Scientist: The target is a YCII-related domain-containing protein from Actinomycetes, and the site is a largely helical patch of its surface.

The target sequence is MDAAEKCLFNRLMMQHTMIVSFDQPIPDSDLDAYLKDVENLMTGSGHVRTFSARRHIRVAGDDHAPVFVATAVVQLGLADLAALNAAFAMPETFELIGRWQARHPYKVVWVNHEPLG

The starting minibinder, 75 residues long, is LDDDWELIMEQVYSAEEFGGNDYTEVRFALYRKNGKVASVRTAYDKDGNEIITIEYFDKNGDLVDKKTIRRKKKQ

The two are predicted to dock like this:
Amino acid sequence: MDAAEKCLFNRLMMQHTMIVSFDQPIPDSDLDAYLKDVENLMTGSGHVRTFSARRHIRVAGDDHAPVFVATAVVQLGLADLAALNAAFAMPETFELIGRWQARHPYKVVWVNHEPLG
Amino acid sequence: LDDDWELIMEQVYSAEEFGGNDYTEVRFALYRKNGKVASVRTAYDKDGNEIITIEYFDKNGDLVDKKTIRRKKKQ
Repeated sequence: MDAAEKCLFNRLMMQHTMIVSFDQPIPDSDLDAYLKDVENLMTGSGHVRTFSARRHIRVAGDDHAPVFVATAVVQLGLADLAALNAAFAMPETFELIGRWQARHPYKVVWVNHEPLG
Repeated sequence: LDDDWELIMEQVYSAEEFGGNDYTEVRFALYRKNGKVASVRTAYDKDGNEIITIEYFDKNGDLVDKKTIRRKKKQ
């Protein structure tokens, strides 16, 4: 795939960015499993063009954060709002959310936005 | 679900927003009780019939029960 084809493939009209914060510390292997489950679901859905996820990098300044230091960031790239809604309307999406909410309660802040560069 | 289940998330998606052909609307709700989770998905077809799927998860995240309820549209 040449650079021009990559640019056309990655012409996204929107991104969905999630900041995920587990209520309690969880094992690294469980965080890996969570992020892999989300990646497999979204990349296999046919509705999501790009997927990125990264863990929080621990720094000394975290000790001074008043309440909120998140666990990970997840970013989906999508063609449009219809694709986003289709991805999140899938039964498999709520099955995944139900499993992980039961195993490790978490909160998500999200934003739907134009692509960041 | 009984009164002890706490709603923790709810979402609604219409066919116009996701381009679906089989359903006009899909609703999701998640409930928690004593560390267990119930995931409720309600899909409405073009005739207004409801298909309700309830999945129950234990504290380990294992699916322990699943119910499907089909209801005809009421006037």

Colleague: Every structure and outcome here is a computed prediction, with no experiment to confirm it.

Scientist: Binder Phe57, on strand 4, lies against target Glu95, Gly98 and Arg99. How would binding shift with Phe57 to Trp?

Colleague: It would probably not shift. Trp meets the same residues, so its larger ring seems to add little. Phe57 stays.

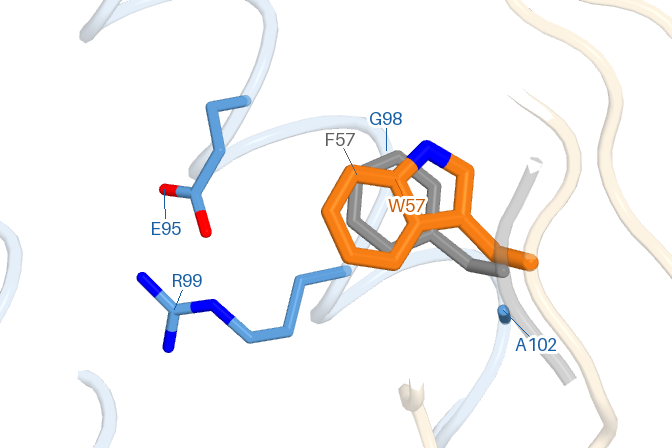
Phe57 to Trp beside target Glu95, Gly98, Arg99 and Ala102, with the old side chain gray, the new one orange and target residues blue. The close-ups each come from a single predicted structure, whose polar contacts are dashed; the text counts only contacts that most of the models share.

Scientist: Binder Val37, on strand 3, touches target Gly98, Gln101 and Ala102. Does Val37 to Thr reduce affinity?

Colleague: Yes, predicted affinity decreases. Thr keeps only the Ala102 contact. It is shaped like Val but trades a methyl for a hydroxyl, which probably suits this nonpolar spot less well. Val37 stays.

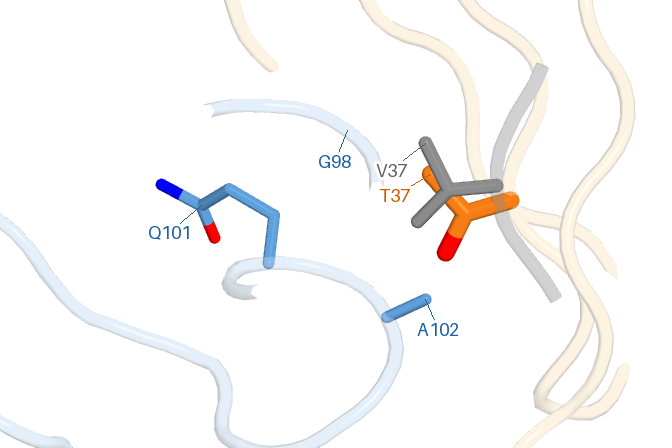
Val37 to Thr beside target Gly98, Gln101 and Ala102.

Scientist: Binder loop residue Phe18 rests on target Asn85, Ala86 and Ala89, while Ser39, on strand 3, grazes target Phe94. Would you expect Phe18 to Leu with Ser39 to Phe to help?

Colleague: Yes, the pair is predicted to help, and becomes the best design so far. Leu18 only brushes Ala89, but Phe39 covers target Pro91, Phe94 and Glu95. Binder Met9 now reaches target Phe94 and Ile97, and binder Tyr13 hydrogen-bonds to the backbone of target Phe88, although contacts with Asn85 are lost. Better burial around Phe94 may explain the gain, but neither replacement can take the credit alone.

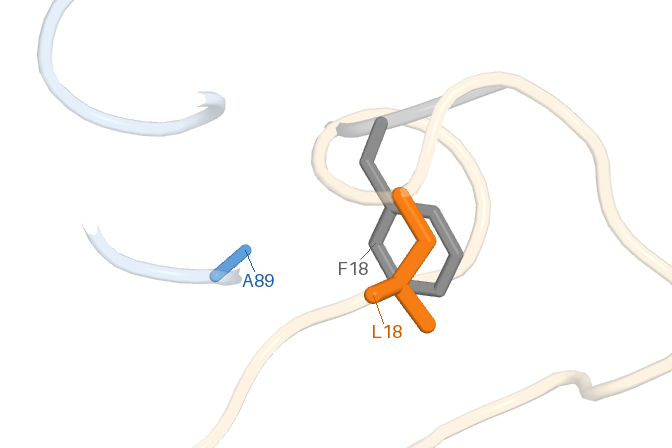
Phe18 to Leu near target Ala89, with the old binder laid onto the new pose.

Scientist: Binder Tyr13, on strand 1, has that hydrogen bond and touches target Phe88 and Ala89. Binder Phe57 now meets target Glu95 and Arg99. Would Tyr13 to Ala with Phe57 to Ile help or hurt?

Colleague: Hurt, and badly, in the prediction. Ala13 hardly reaches Ala89, the hydrogen bond disappears, and Ile57 contacts target Gly98 instead. Removing both rings probably strips away useful packing, though their shares cannot be separated. Neither replacement is kept.

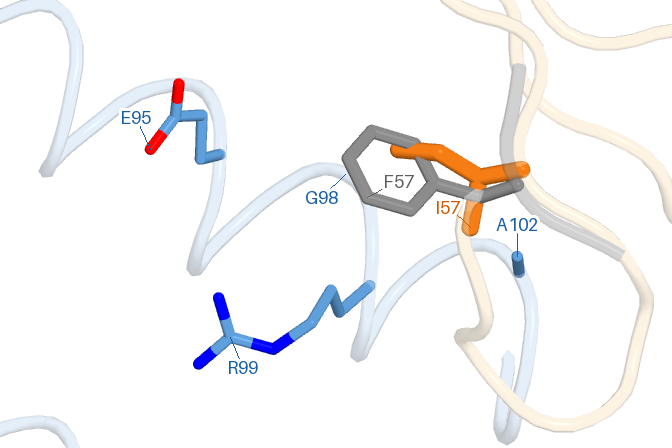
Phe57 to Ile beside target Glu95, Gly98, Arg99 and Ala102.

Scientist: Binder Leu30, on strand 2, sits against target Phe94, Ile97 and Gly98, and binder Val37 against Gly98, Gln101 and Ala102. What is the expected outcome of Leu30 to Arg with Val37 to Trp?

Colleague: Greatly diminished predicted binding, so both are dropped. The binder cannot be placed reliably, leaving its new contacts unknown. A charge and a bulky ring may be too much for this closely fitted patch.

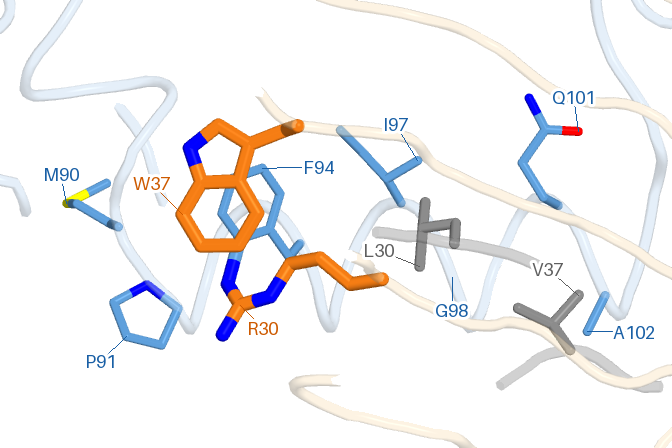
Leu30 to Arg and Val37 to Trp, with target Met90, Pro91, Phe94, Ile97, Gly98, Gln101 and Ala102.

Scientist: Binder Phe28, on strand 2, contacts target Ala89, Met90, Pro91 and Phe94. Does Phe28 to Tyr reduce binding?

Colleague: No, it increases predicted binding. The ring keeps those contacts, and its hydroxyl hydrogen-bonds to the Ala89 backbone. Gaining a polar partner without sacrificing packing is the likely benefit. Tyr28 joins Leu18 and Phe39 in the best design so far.

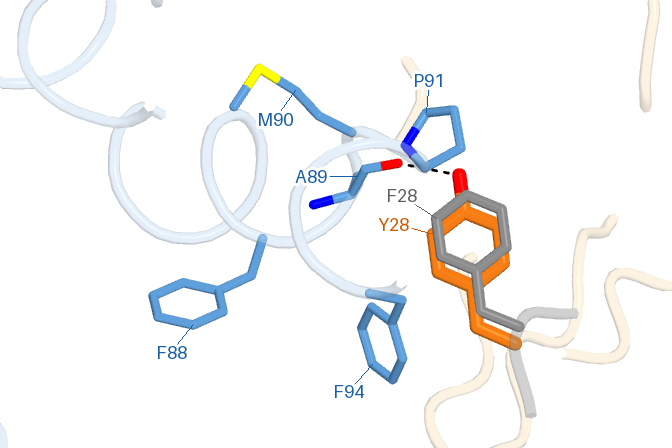
Phe28 to Tyr beside target Phe88, Ala89, Met90, Pro91 and Phe94.

Scientist: Binder Glu55, on strand 4, lies against target Glu95, although both are negative. How would binding shift with Glu55 to Tyr?

Colleague: It is predicted to weaken. Tyr removes the like-charge pairing but scarcely touches Glu95. The lost contact may matter more than any relief from repulsion, so Glu55 stays.

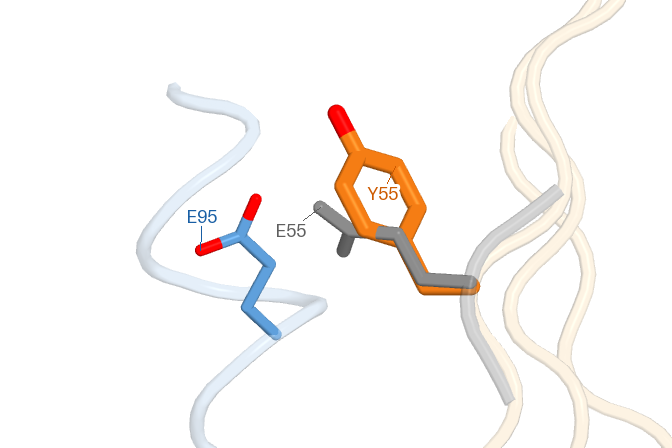
Glu55 to Tyr beside target Glu95.

Scientist: Binder Gln11, on strand 1, touches target Phe94, and binder Phe39 covers Pro91, Phe94 and Glu95. Does Gln11 to Ile with Phe39 to Gly reduce affinity?

Colleague: Yes, computed affinity decreases. Ile11 has no consistent target contact, and Gly39 only skims Phe94. Uncovering that ring at both positions may be the cost, but this variant cannot apportion it. Both replacements are discarded.

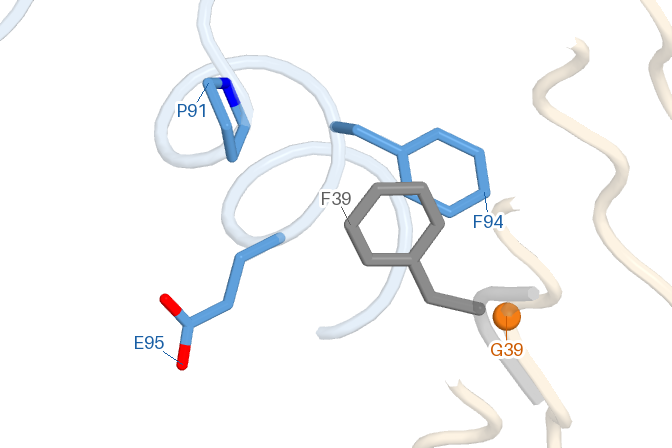
Phe39 to Gly beside target Pro91, Phe94 and Glu95.

Scientist: Binder Gly61, on strand 5, just brushes target Arg99, Ala102 and Arg103. Would you expect Gly61 to Trp to help engagement?

Colleague: No, it is expected to hinder it severely, and no trustworthy bound arrangement emerges. There may be no room for Trp, or the fold may need a backbone shape that Gly adopts more easily. Gly61 stays.

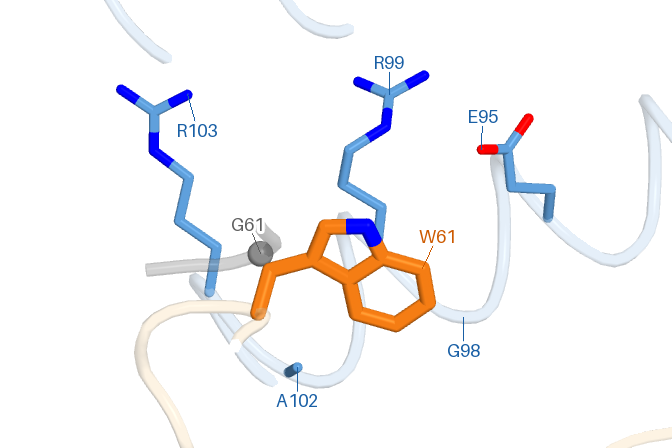
Gly61 to Trp with target Glu95, Gly98, Arg99, Ala102 and Arg103.

Scientist: Binder Glu17, in a loop, now makes only glancing contact with target Asn85. Would Glu17 to Asp help or hurt?

Colleague: Neither, really, as modelled. Asp hydrogen-bonds to Asn85, but a bond at the rim competes with water and may be worth little. Glu17 stays.

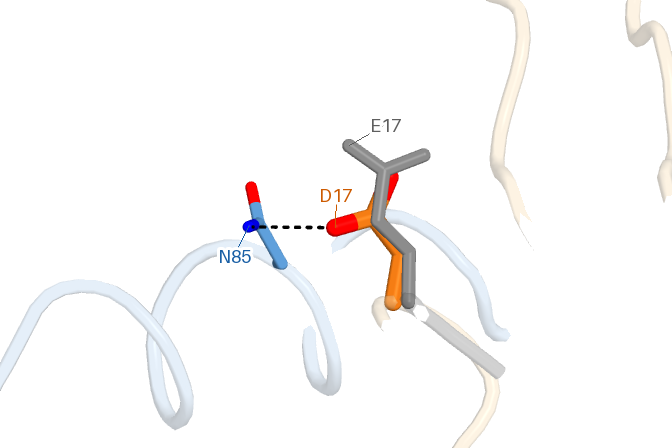
Glu17 to Asp beside target Asn85.

Scientist: Back to binder Gln11, which rests on target Phe94. What is the expected outcome of Gln11 to Met?

Colleague: Probably unchanged binding. Met also rests on Phe94, suggesting that either long, flexible side chain can supply this contact. Gln11 is retained.

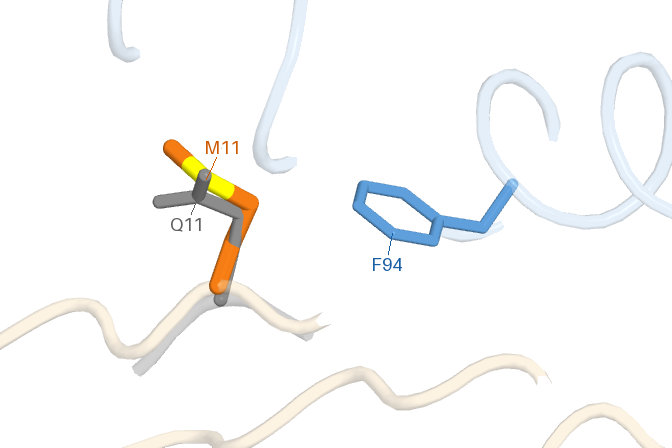
Gln11 to Met beside target Phe94.

Scientist: Binder Leu30 fits against target Phe94, Ile97 and Gly98. Does Leu30 to Phe reduce binding?

Colleague: Yes, predicted binding falls sharply. Phe touches the same residues, but binder Met9, Tyr28 and Val37 lose their contacts with target Phe94, Pro91 and Gly98, respectively. The bigger ring may prop the surfaces apart. Leu30 stays.

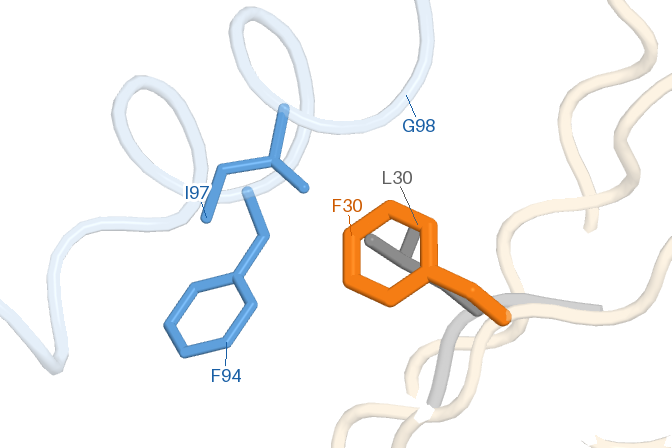
Leu30 to Phe beside target Phe94, Ile97 and Gly98.

Scientist: Binder Gly20, in a loop, has no lasting target contact, while binder Glu55 lies against target Glu95. How would binding shift with Gly20 to Asp plus Glu55 to Tyr?

Colleague: It would likely weaken, by the prediction. Asp20 finds no regular partner either, and Tyr55 again hardly meets Glu95. Tyr55 was unfavorable alone, so it could account for this. Neither is kept.

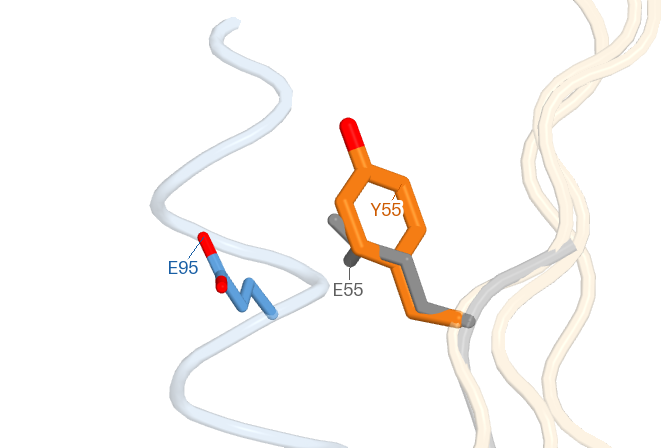
Glu55 to Tyr beside target Glu95.

Scientist: Binder Phe39 covers target Pro91, Phe94 and Glu95. Does Phe39 to Gly, on its own, reduce affinity?

Colleague: No, modelled affinity seems steady. Gly only grazes Phe94, so the local contacts do not explain the tolerance. New contacts from binder Glu17 to target Asn85 and binder Phe57 to target Gly98 might compensate, but they also appeared when Gly39 was paired with Ile11. That earlier loss therefore points to Ile11 or the combination. With nothing gained, Phe39 stays.

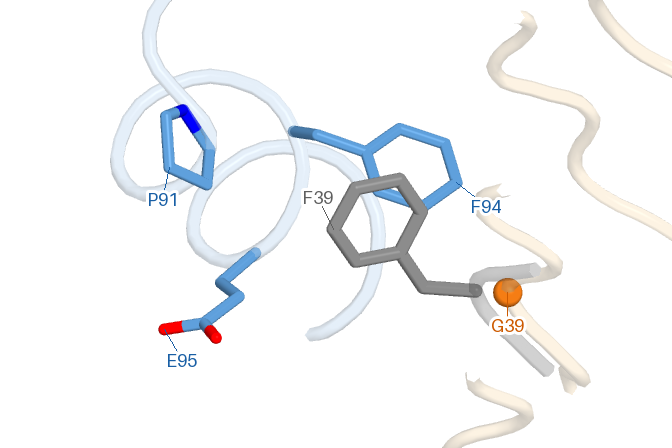
Phe39 to Gly beside target Pro91, Phe94 and Glu95.

Scientist: Binder Lys59, in a loop, lightly touches target Ala102 and Arg103. Would you expect Lys59 to Glu to help?

Colleague: No, predicted engagement seems unaffected. Glu could in principle attract Arg103, but the contact remains marginal, perhaps too loose for the charge to matter. Lys59 stays.

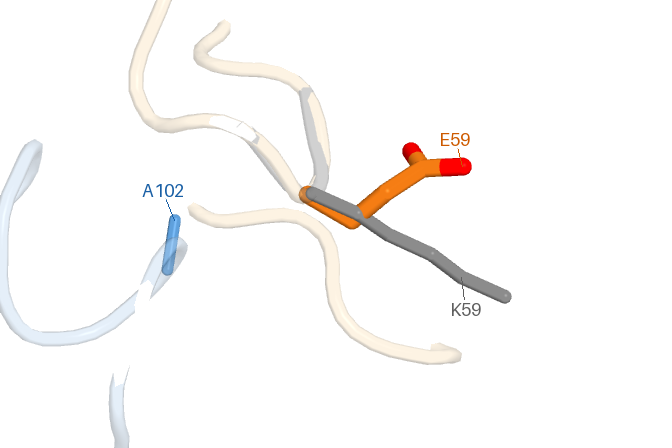
Lys59 to Glu near target Ala102.

Scientist: From that same light contact, would Lys59 to Phe help or hurt?

Colleague: Hurt, according to the prediction, so it is dropped. Phe also just skims target Ala102 and Arg103. The contacts offer no clear cause, though a nonpolar ring left in water may be unfavorable.

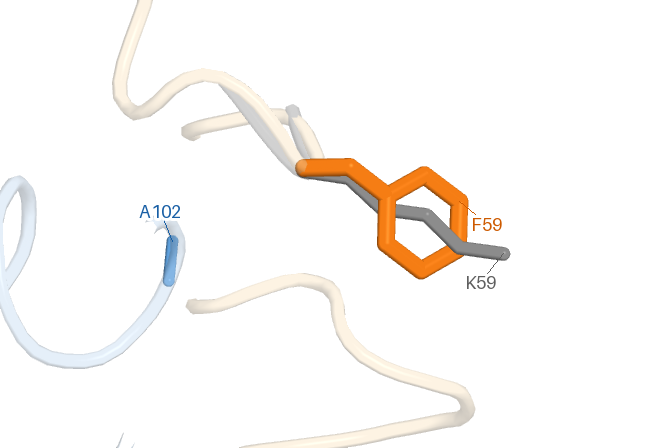
Lys59 to Phe near target Ala102.

Scientist: Binder Glu17 grazes target Asn85, and binder Glu55 rests on target Glu95. What is the expected outcome of Glu17 to Asp with Glu55 to Tyr?

Colleague: Diminished binding is expected. Here Asp17 only brushes Asn85, and Tyr55 holds no stable contact. As in the other Tyr55 variants, losing the Glu95 contact is a plausible cause. Neither replacement is carried forward.

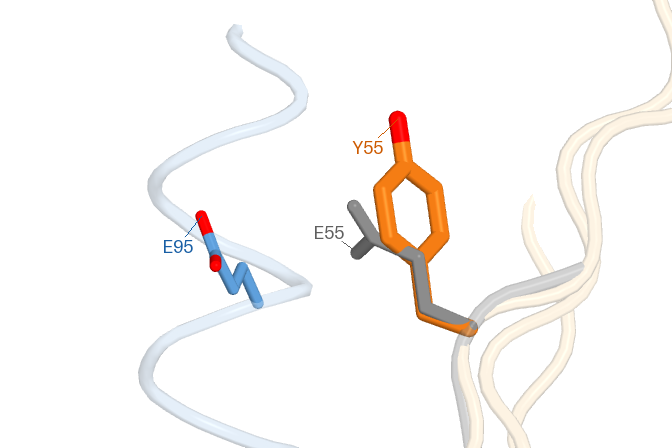
Glu55 to Tyr beside target Glu95.

Scientist: Binder Tyr13 hydrogen-bonds to the backbone of target Phe88 and leans on Ala89. Does Tyr13 to Arg reduce binding?

Colleague: Yes, it greatly reduces predicted binding. Arg still touches Ala89 but loses the hydrogen bond, as Ala13 did. The rigid Tyr ring probably holds its hydroxyl in place in a way that flexible Arg cannot imitate. Tyr13 stays.

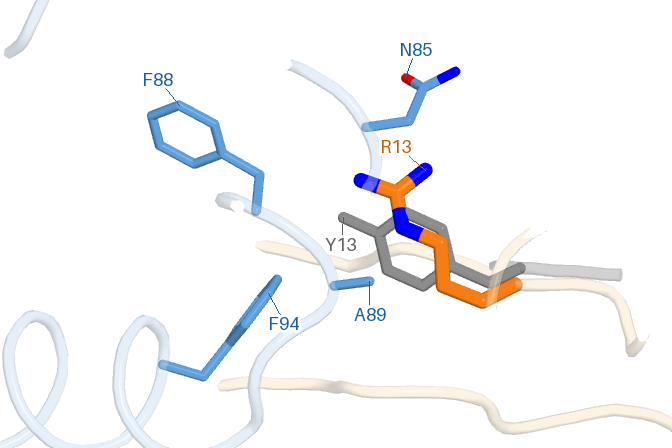
Tyr13 to Arg beside target Asn85, Phe88, Ala89 and Phe94.

Scientist: Which design is best overall?

Colleague: The one carrying Phe18 to Leu, Ser39 to Phe and Phe28 to Tyr. It is predicted to bind far better than the start, with a confidently modelled interface.

Its sequence is LDDDWELIMEQVYSAEELGGNDYTEVRYALYRKNGKVAFVRTAYDKDGNEIITIEYFDKNGDLVDKKTIRRKKKQ

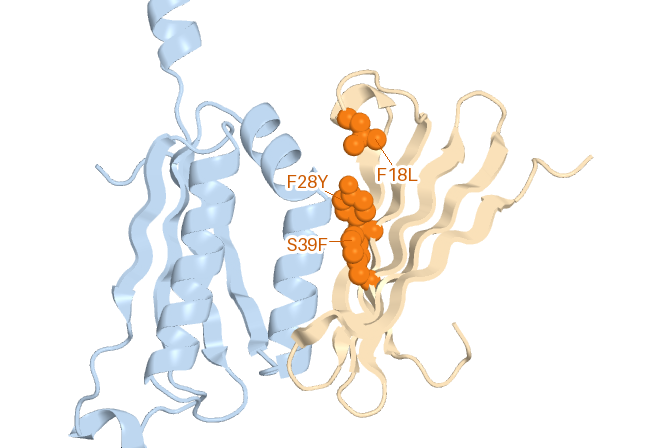
The final complex, with the target pale blue, the binder pale orange and side chains that differ from the start as orange spheres.

Scientist: So what does this target want from a binder?

Colleague: The predictions favor a fitted nonpolar surface over target Phe94, Ile97 and Gly98, flanked by hydrogen bonds to the target backbone. On the binder, that means Tyr at 13 and 28, bonding to target Phe88 and Ala89, and modest aliphatic side chains, Leu at 30 and Val at 37. Binder Met9 and Phe57 add packing and Arg32 bonds to target Gln101, though their individual worth is not established.

Other binder positions allow some choice, at least singly: Gln or Met at 11, Glu or Asp at 17, Phe or Gly at 39, Phe or Trp at 57, and Lys or Glu at 59. The predictions argue against losing Tyr13, enlarging Leu30, putting polar Thr at 37, or introducing Tyr at 55, Phe at 59 or Trp at 61.